The binder covers a patch of helices on the HigA family addiction module antidote protein from Pseudomonadota, along with a loop that runs between two of them. The helices offer mostly hydrophobic side chains and some acidic ones, while the loop is more polar and rich in glycine.

Target sequence: MTRISNPPHPGETLREDVLPALGLTVTEAAAQLGVTRAALSRVLNGRAAISPEMALRIEGWLGIENGGRADLWLAEQLAYDLAQARAKGMPKVIRARA

Starting antibody Fv: VH: EVQLVESGGGLVQPGRSLRLSCAASGFTSRFSISNWVRQAPGKGLEWVSGIYPTASYTSYADSVQGRFTISRDNGKNSLYLQMNSLRAEDTALYFCAKLIFVARNGISTWVWGQGTMVTVSS VL: QSELTQPRSVSGSPGQSVTISCTGSSSNIGGGYGVHWYQQHPGKAPKLLISGDNKRPSGVPDRFSGSKSGNTASLTISGLQAEDEADYYCQSFVYSTSSWVFGTGTDVTVL

Every gain, loss or lack of effect described here is estimated by computation rather than measured, as is every structure. Numbering is sequential along each chain. Binder residues are marked heavy or light, and unmarked residues belong to the target. Each variant is compared with its parent, the best design so far.

What happens when heavy I33M and heavy S108R are made together?

Prediction: The variant ranks lower. In the parent, heavy I33 rests against N66 and G67, and heavy S108 hydrogen-bonds to N66. Longer side chains may crowd this loop, but the variant has no reliable structure to confirm it.

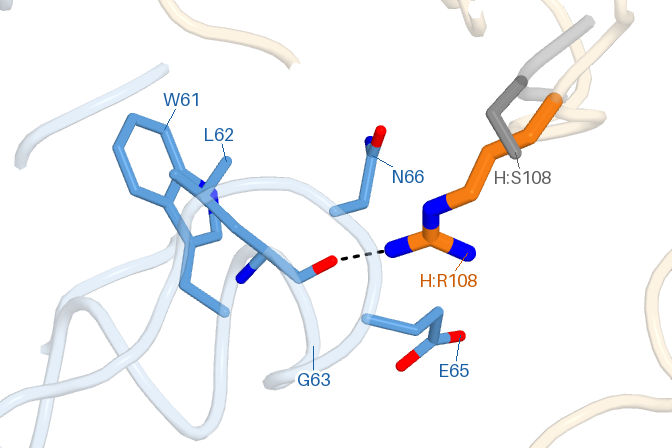
Heavy S108R near E65 and N66, with the old side chain gray, the new one orange and target residues blue. In every panel, a dashed line is a polar contact in that particular model; the text follows the consensus of the predictions, so the two can differ.

How does the charge reversal heavy R30D fare?

Prediction: Predicted affinity falls. Heavy R30 forms a salt bridge with D17. The new pose is uncertain, but aspartate would probably turn that attraction into repulsion.

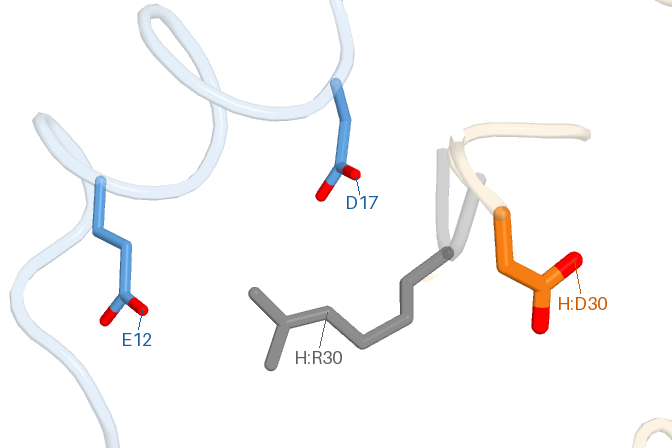
Heavy R30D laid onto the parent's pose, beside E12 and D17.

What follows from heavy V102M with light F93K?

Prediction: The pair scores far below the parent. Heavy V102 has no stable contact, whereas light F93 lies against I64 and E65. Losing that aromatic surface is the likelier cause, though the variant cannot be placed reliably.

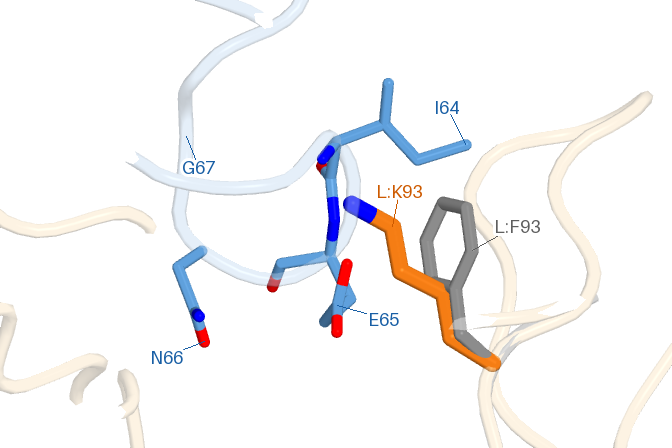
Light F93K laid onto the parent's pose, beside I64 and E65.

How do heavy L99K and heavy A103G affect the design?

Prediction: Predicted binding is improved, and this variant becomes the parent. Heavy L99 only leans on N66, while lysine hydrogen-bonds to it, a plausibly better match for a polar amide. Heavy A103 touches L22, which glycine merely grazes. Elsewhere, heavy S29 gains contact with A21, and heavy Y52 and heavy P53 make new interactions with G67. Neither change can be credited alone.

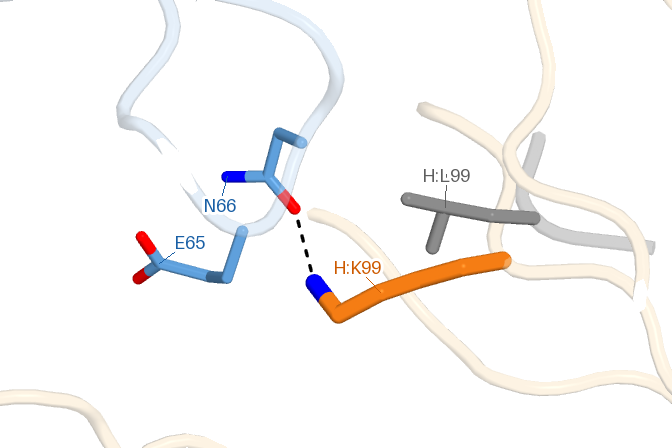
Heavy L99K beside E65 and N66.

What do heavy T54R and light Y33K do together?

Prediction: Predicted affinity falls sharply. Heavy T54 contacts W73 and E76, but arginine turns to hydrogen-bond with T13. The light-chain lysine loses the tyrosine's contact with I64, and the newly gained G67 interactions disappear. The bond to T13 apparently cannot repay these losses.

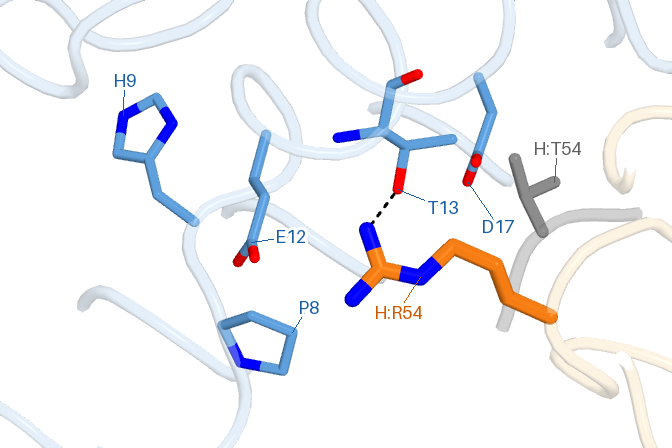
Heavy T54R near E12 and T13, with the parent laid onto the new pose.

Where does heavy Y57E plus heavy R104Q rank?

Prediction: It ranks far lower. Glutamate still touches L72, although a charged group probably suits leucine less than a ring does. Glutamine loses both the salt bridge from heavy R104 to E28 and its hydrogen bond to the G23 backbone.

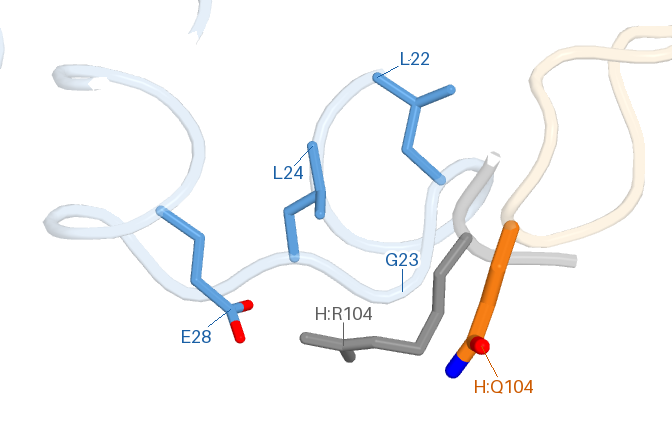
Heavy R104Q near G23 and E28.

What is the effect of heavy Y52F alone?

Prediction: Predicted binding is greatly reduced. Heavy Y52 hydrogen-bonds to the backbone of I64 and G67 and lies against G67, R69 and L72. Phenylalanine keeps only L72. Since it lacks just the hydroxyl, that group appears to anchor the target loop.

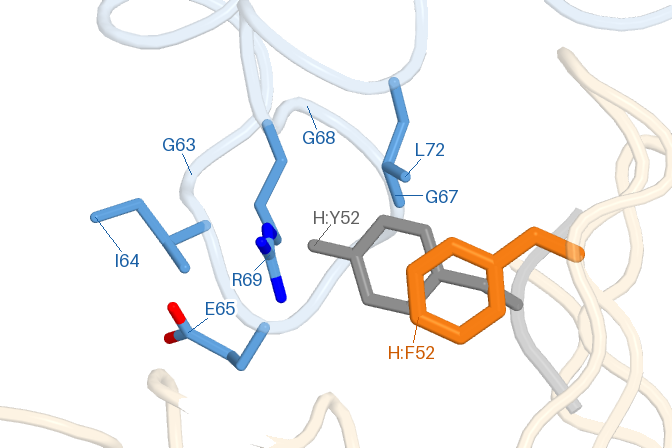
Heavy Y52F among I64, G67, R69 and L72.

What about heavy Y52H with heavy G106M?

Prediction: The variant underperforms in silico. Histidine also keeps only L72. Methionine adds contact with L22, L62 and N66, which may explain why the drop is smaller than with phenylalanine, although heavy F31 loses T13, G67 and W73.

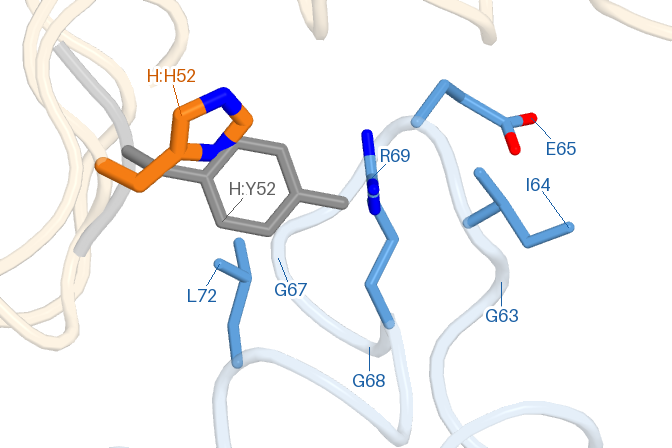
Heavy Y52H among I64, G67, R69 and L72.

How does heavy F31L compare with the parent?

Prediction: It scores far below. Heavy F31 sits among T13, D17, V18, L62, G67 and W73. No dependable pose emerges for leucine, which is hydrophobic too but presumably cannot fill the space of the ring.

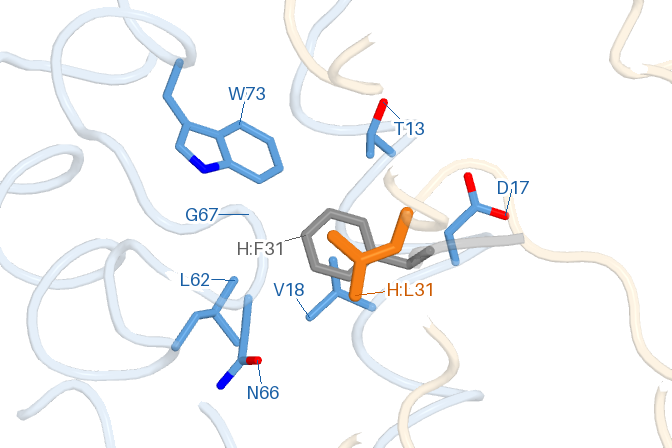
Heavy F31L surrounded by V18, L62 and W73.

What results from heavy G103D and light S98P?

Prediction: Predicted affinity falls steeply. Aspartate gives up glycine's faint contact with the nonpolar A21 and L22. Proline lacks the hydroxyl of light S98, and the hydrogen bond to R69 goes, as does the one between heavy S108 and N66. Either change could be responsible.

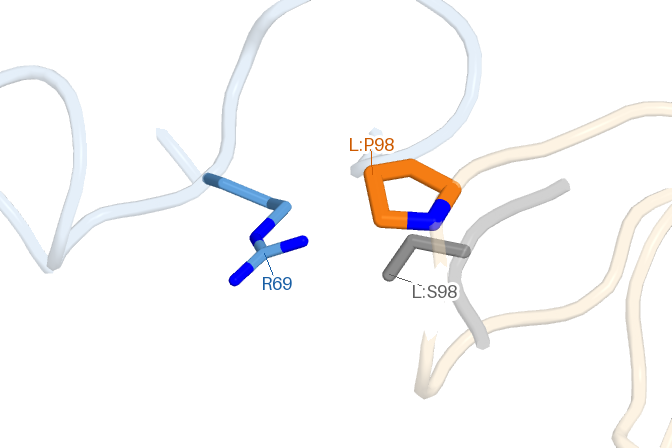
Light S98P beside R69.

How does the design respond to heavy I33H and heavy T54Y?

Prediction: It ranks much lower. Heavy I33 fits against E65, N66 and G67, and heavy T54 against W73 and E76. Rings may be too bulky at these sites, but the variant's placement is too uncertain to tell.

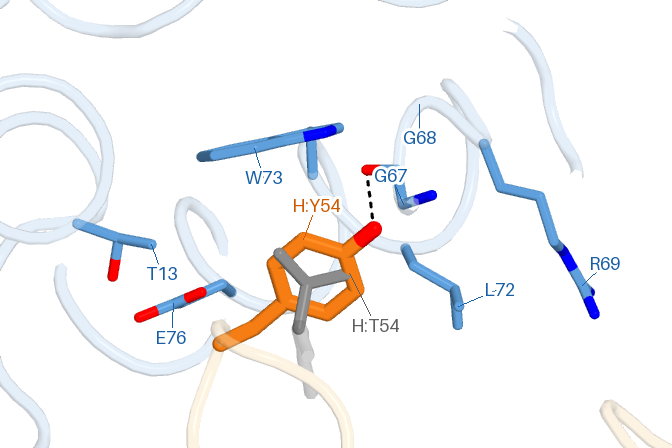
Heavy T54Y near L72, W73 and E76.

What does heavy T54V do on its own?

Prediction: Predicted affinity rises, and the change is carried forward. Valine keeps W73 and E76 and adds L72. It has threonine's branched shape with a methyl in place of the hydroxyl, which likely suits this largely hydrophobic helix face.

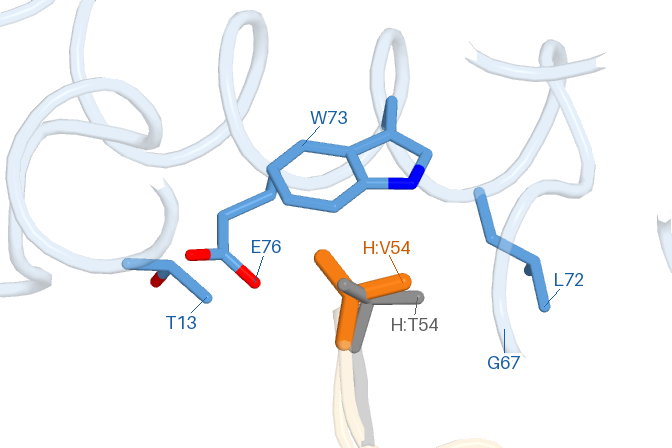
Heavy T54V near L72, W73 and E76.

What happens with heavy V54Y and heavy G103M?

Prediction: Predicted binding is strongly reduced. The parent has a compact valine against L72, W73 and E76, and a glycine just brushing L22. The variant yields no trustworthy structure. Crowding would fit both results with heavy Y54, though neither tests it alone.

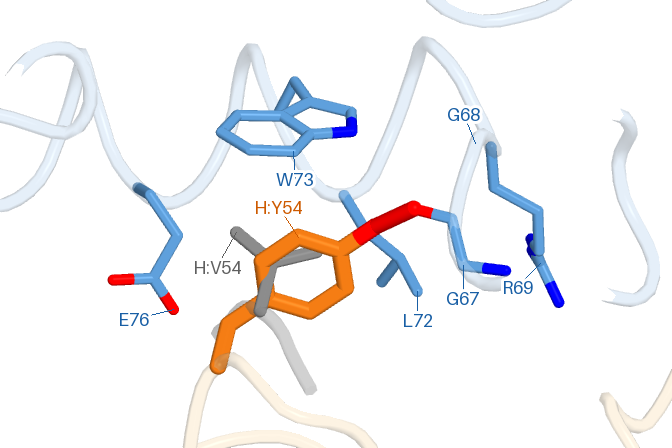
Heavy V54Y near L72, W73 and E76.

How do heavy P53A and light W100Y fare?

Prediction: They underperform by a wide margin in silico. Alanine loses proline's contact with G67, and tyrosine trades tryptophan's packing against E65 for a hydrogen bond to its backbone. Heavy F31 and heavy Y52 also lose contacts, suggesting a wider shift that gains at heavy S29 do not offset.

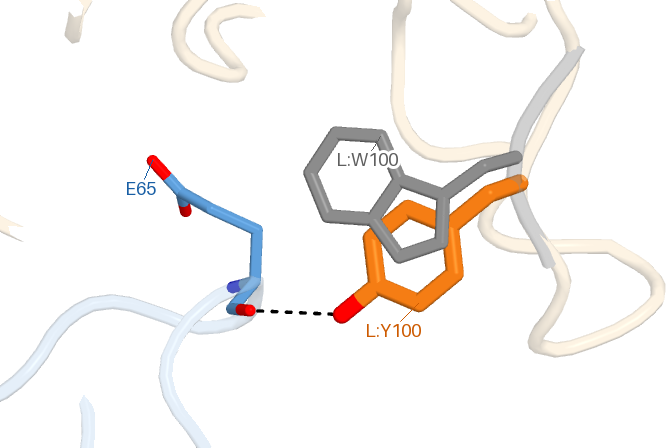
Light W100Y beside E65.

Where does heavy Y52N with heavy F101I stand?

Prediction: It scores far below the parent. Heavy Y52 now hydrogen-bonds to the backbone of I64, G68 and R69, while asparagine, probably too short, touches only L72. Isoleucine keeps N66 but loses the contacts of heavy F101 with A21, L22 and L62.

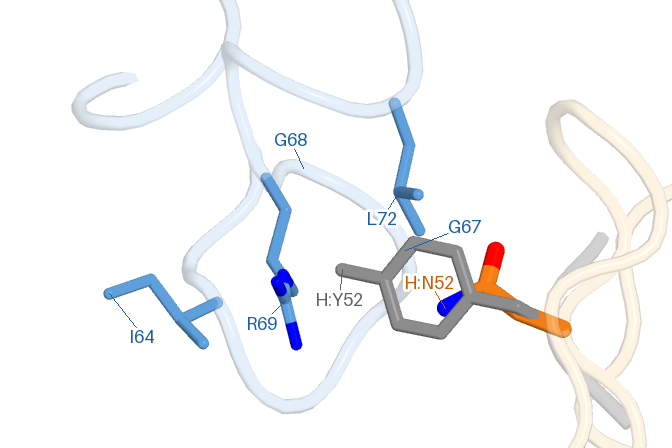
Heavy Y52N near I64, G68, R69 and L72.

What comes of heavy Y52A and heavy Y57T?

Prediction: Predicted affinity falls a long way. Both tyrosines cover L72, and heavy Y52 also bonds to the loop backbone. The smaller residues presumably cannot do this work, though their own contacts remain unresolved.

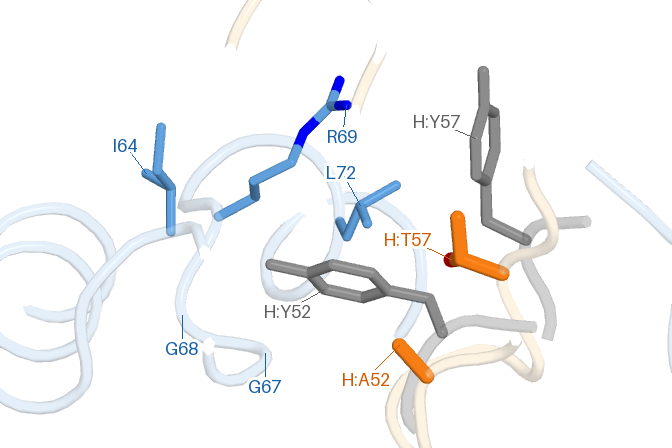
Heavy Y52A and heavy Y57T near R69 and L72.

What is the effect of heavy F27I with heavy F101L?

Prediction: The variant ranks higher, and both changes are kept. Heavy F27 only skims P20 and A21, and isoleucine makes no lasting contact. Leucine retains L22 and reaches V18 while giving up A21, L62 and N66, and heavy G103 gains a backbone hydrogen bond with A21. The binder loop may settle better against the helix, but the two changes cannot be separated.

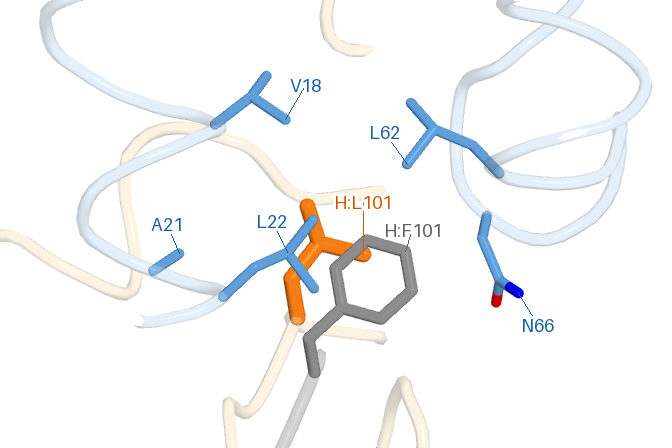
Heavy F101L near V18, A21 and L22.

How does heavy F31T with heavy Y52Q compare with the parent?

Prediction: Predicted binding is much reduced. In the parent, heavy F31 nestles among T13, V18, L62, G67 and W73, while heavy Y52 hydrogen-bonds to the loop backbone and rests on G67, R69 and L72. The variant cannot be positioned with confidence, but its smaller polar side chains probably cannot replace either ring, in keeping with the other changes at these positions.

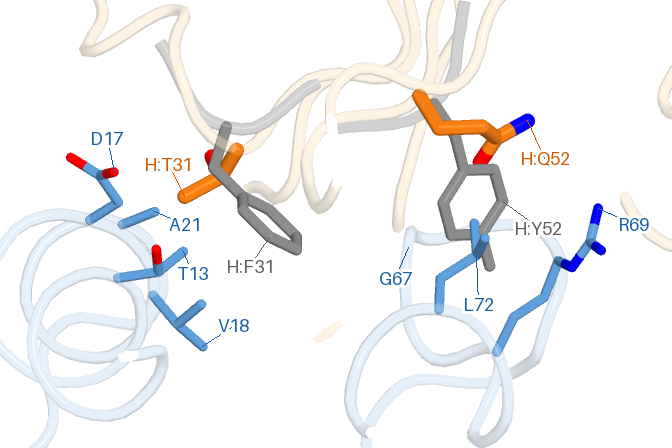
Heavy F31T and heavy Y52Q near V18, G67, R69 and L72.

The best design overall carries heavy F27I, heavy T54V, heavy L99K, heavy F101L and heavy A103G, and it ranks far above the start in silico.

Final design: VH: EVQLVESGGGLVQPGRSLRLSCAASGITSRFSISNWVRQAPGKGLEWVSGIYPVASYTSYADSVQGRFTISRDNGKNSLYLQMNSLRAEDTALYFCAKKILVGRNGISTWVWGQGTMVTVSS VL: QSELTQPRSVSGSPGQSVTISCTGSSSNIGGGYGVHWYQQHPGKAPKLLISGDNKRPSGVPDRFSGSKSGNTASLTISGLQAEDEADYYCQSFVYSTSSWVFGTGTDVTVL

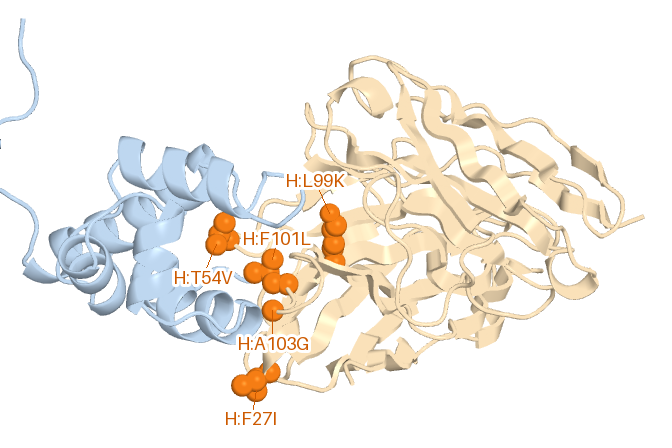
The final complex, with the target pale blue, the binder pale orange and side chains that differ from the start as orange spheres.

On the target's helices, the predictions favor hydrophobic side chains of well-matched size: phenylalanine at heavy 31 among V18, L62 and W73, and a compact valine at heavy 54 against L72 and W73. Arginine at heavy 30 complements D17. Paired changes give less direct support to tyrosine at heavy 57, leucine at heavy 101, glycine at heavy 103 and arginine at heavy 104.

On the target's loop, they favor hydrogen bonds, most clearly from tyrosine at heavy 52 to the backbone. The best model also has heavy K99 and heavy S108 bonding to N66 and light S98 to R69. Heavy I33 and heavy P53 sit against G67, and the rings of light Y33, light F93 and light W100 cover the stretch at I64 and E65.

The predictions argue against removing the hydroxyl at heavy 52, shrinking heavy 31 or placing an acid opposite D17. With the caution due to paired changes, they also argue against bulky residues at heavy 33 or heavy 54, and against exchanging interface aromatics for charged side chains.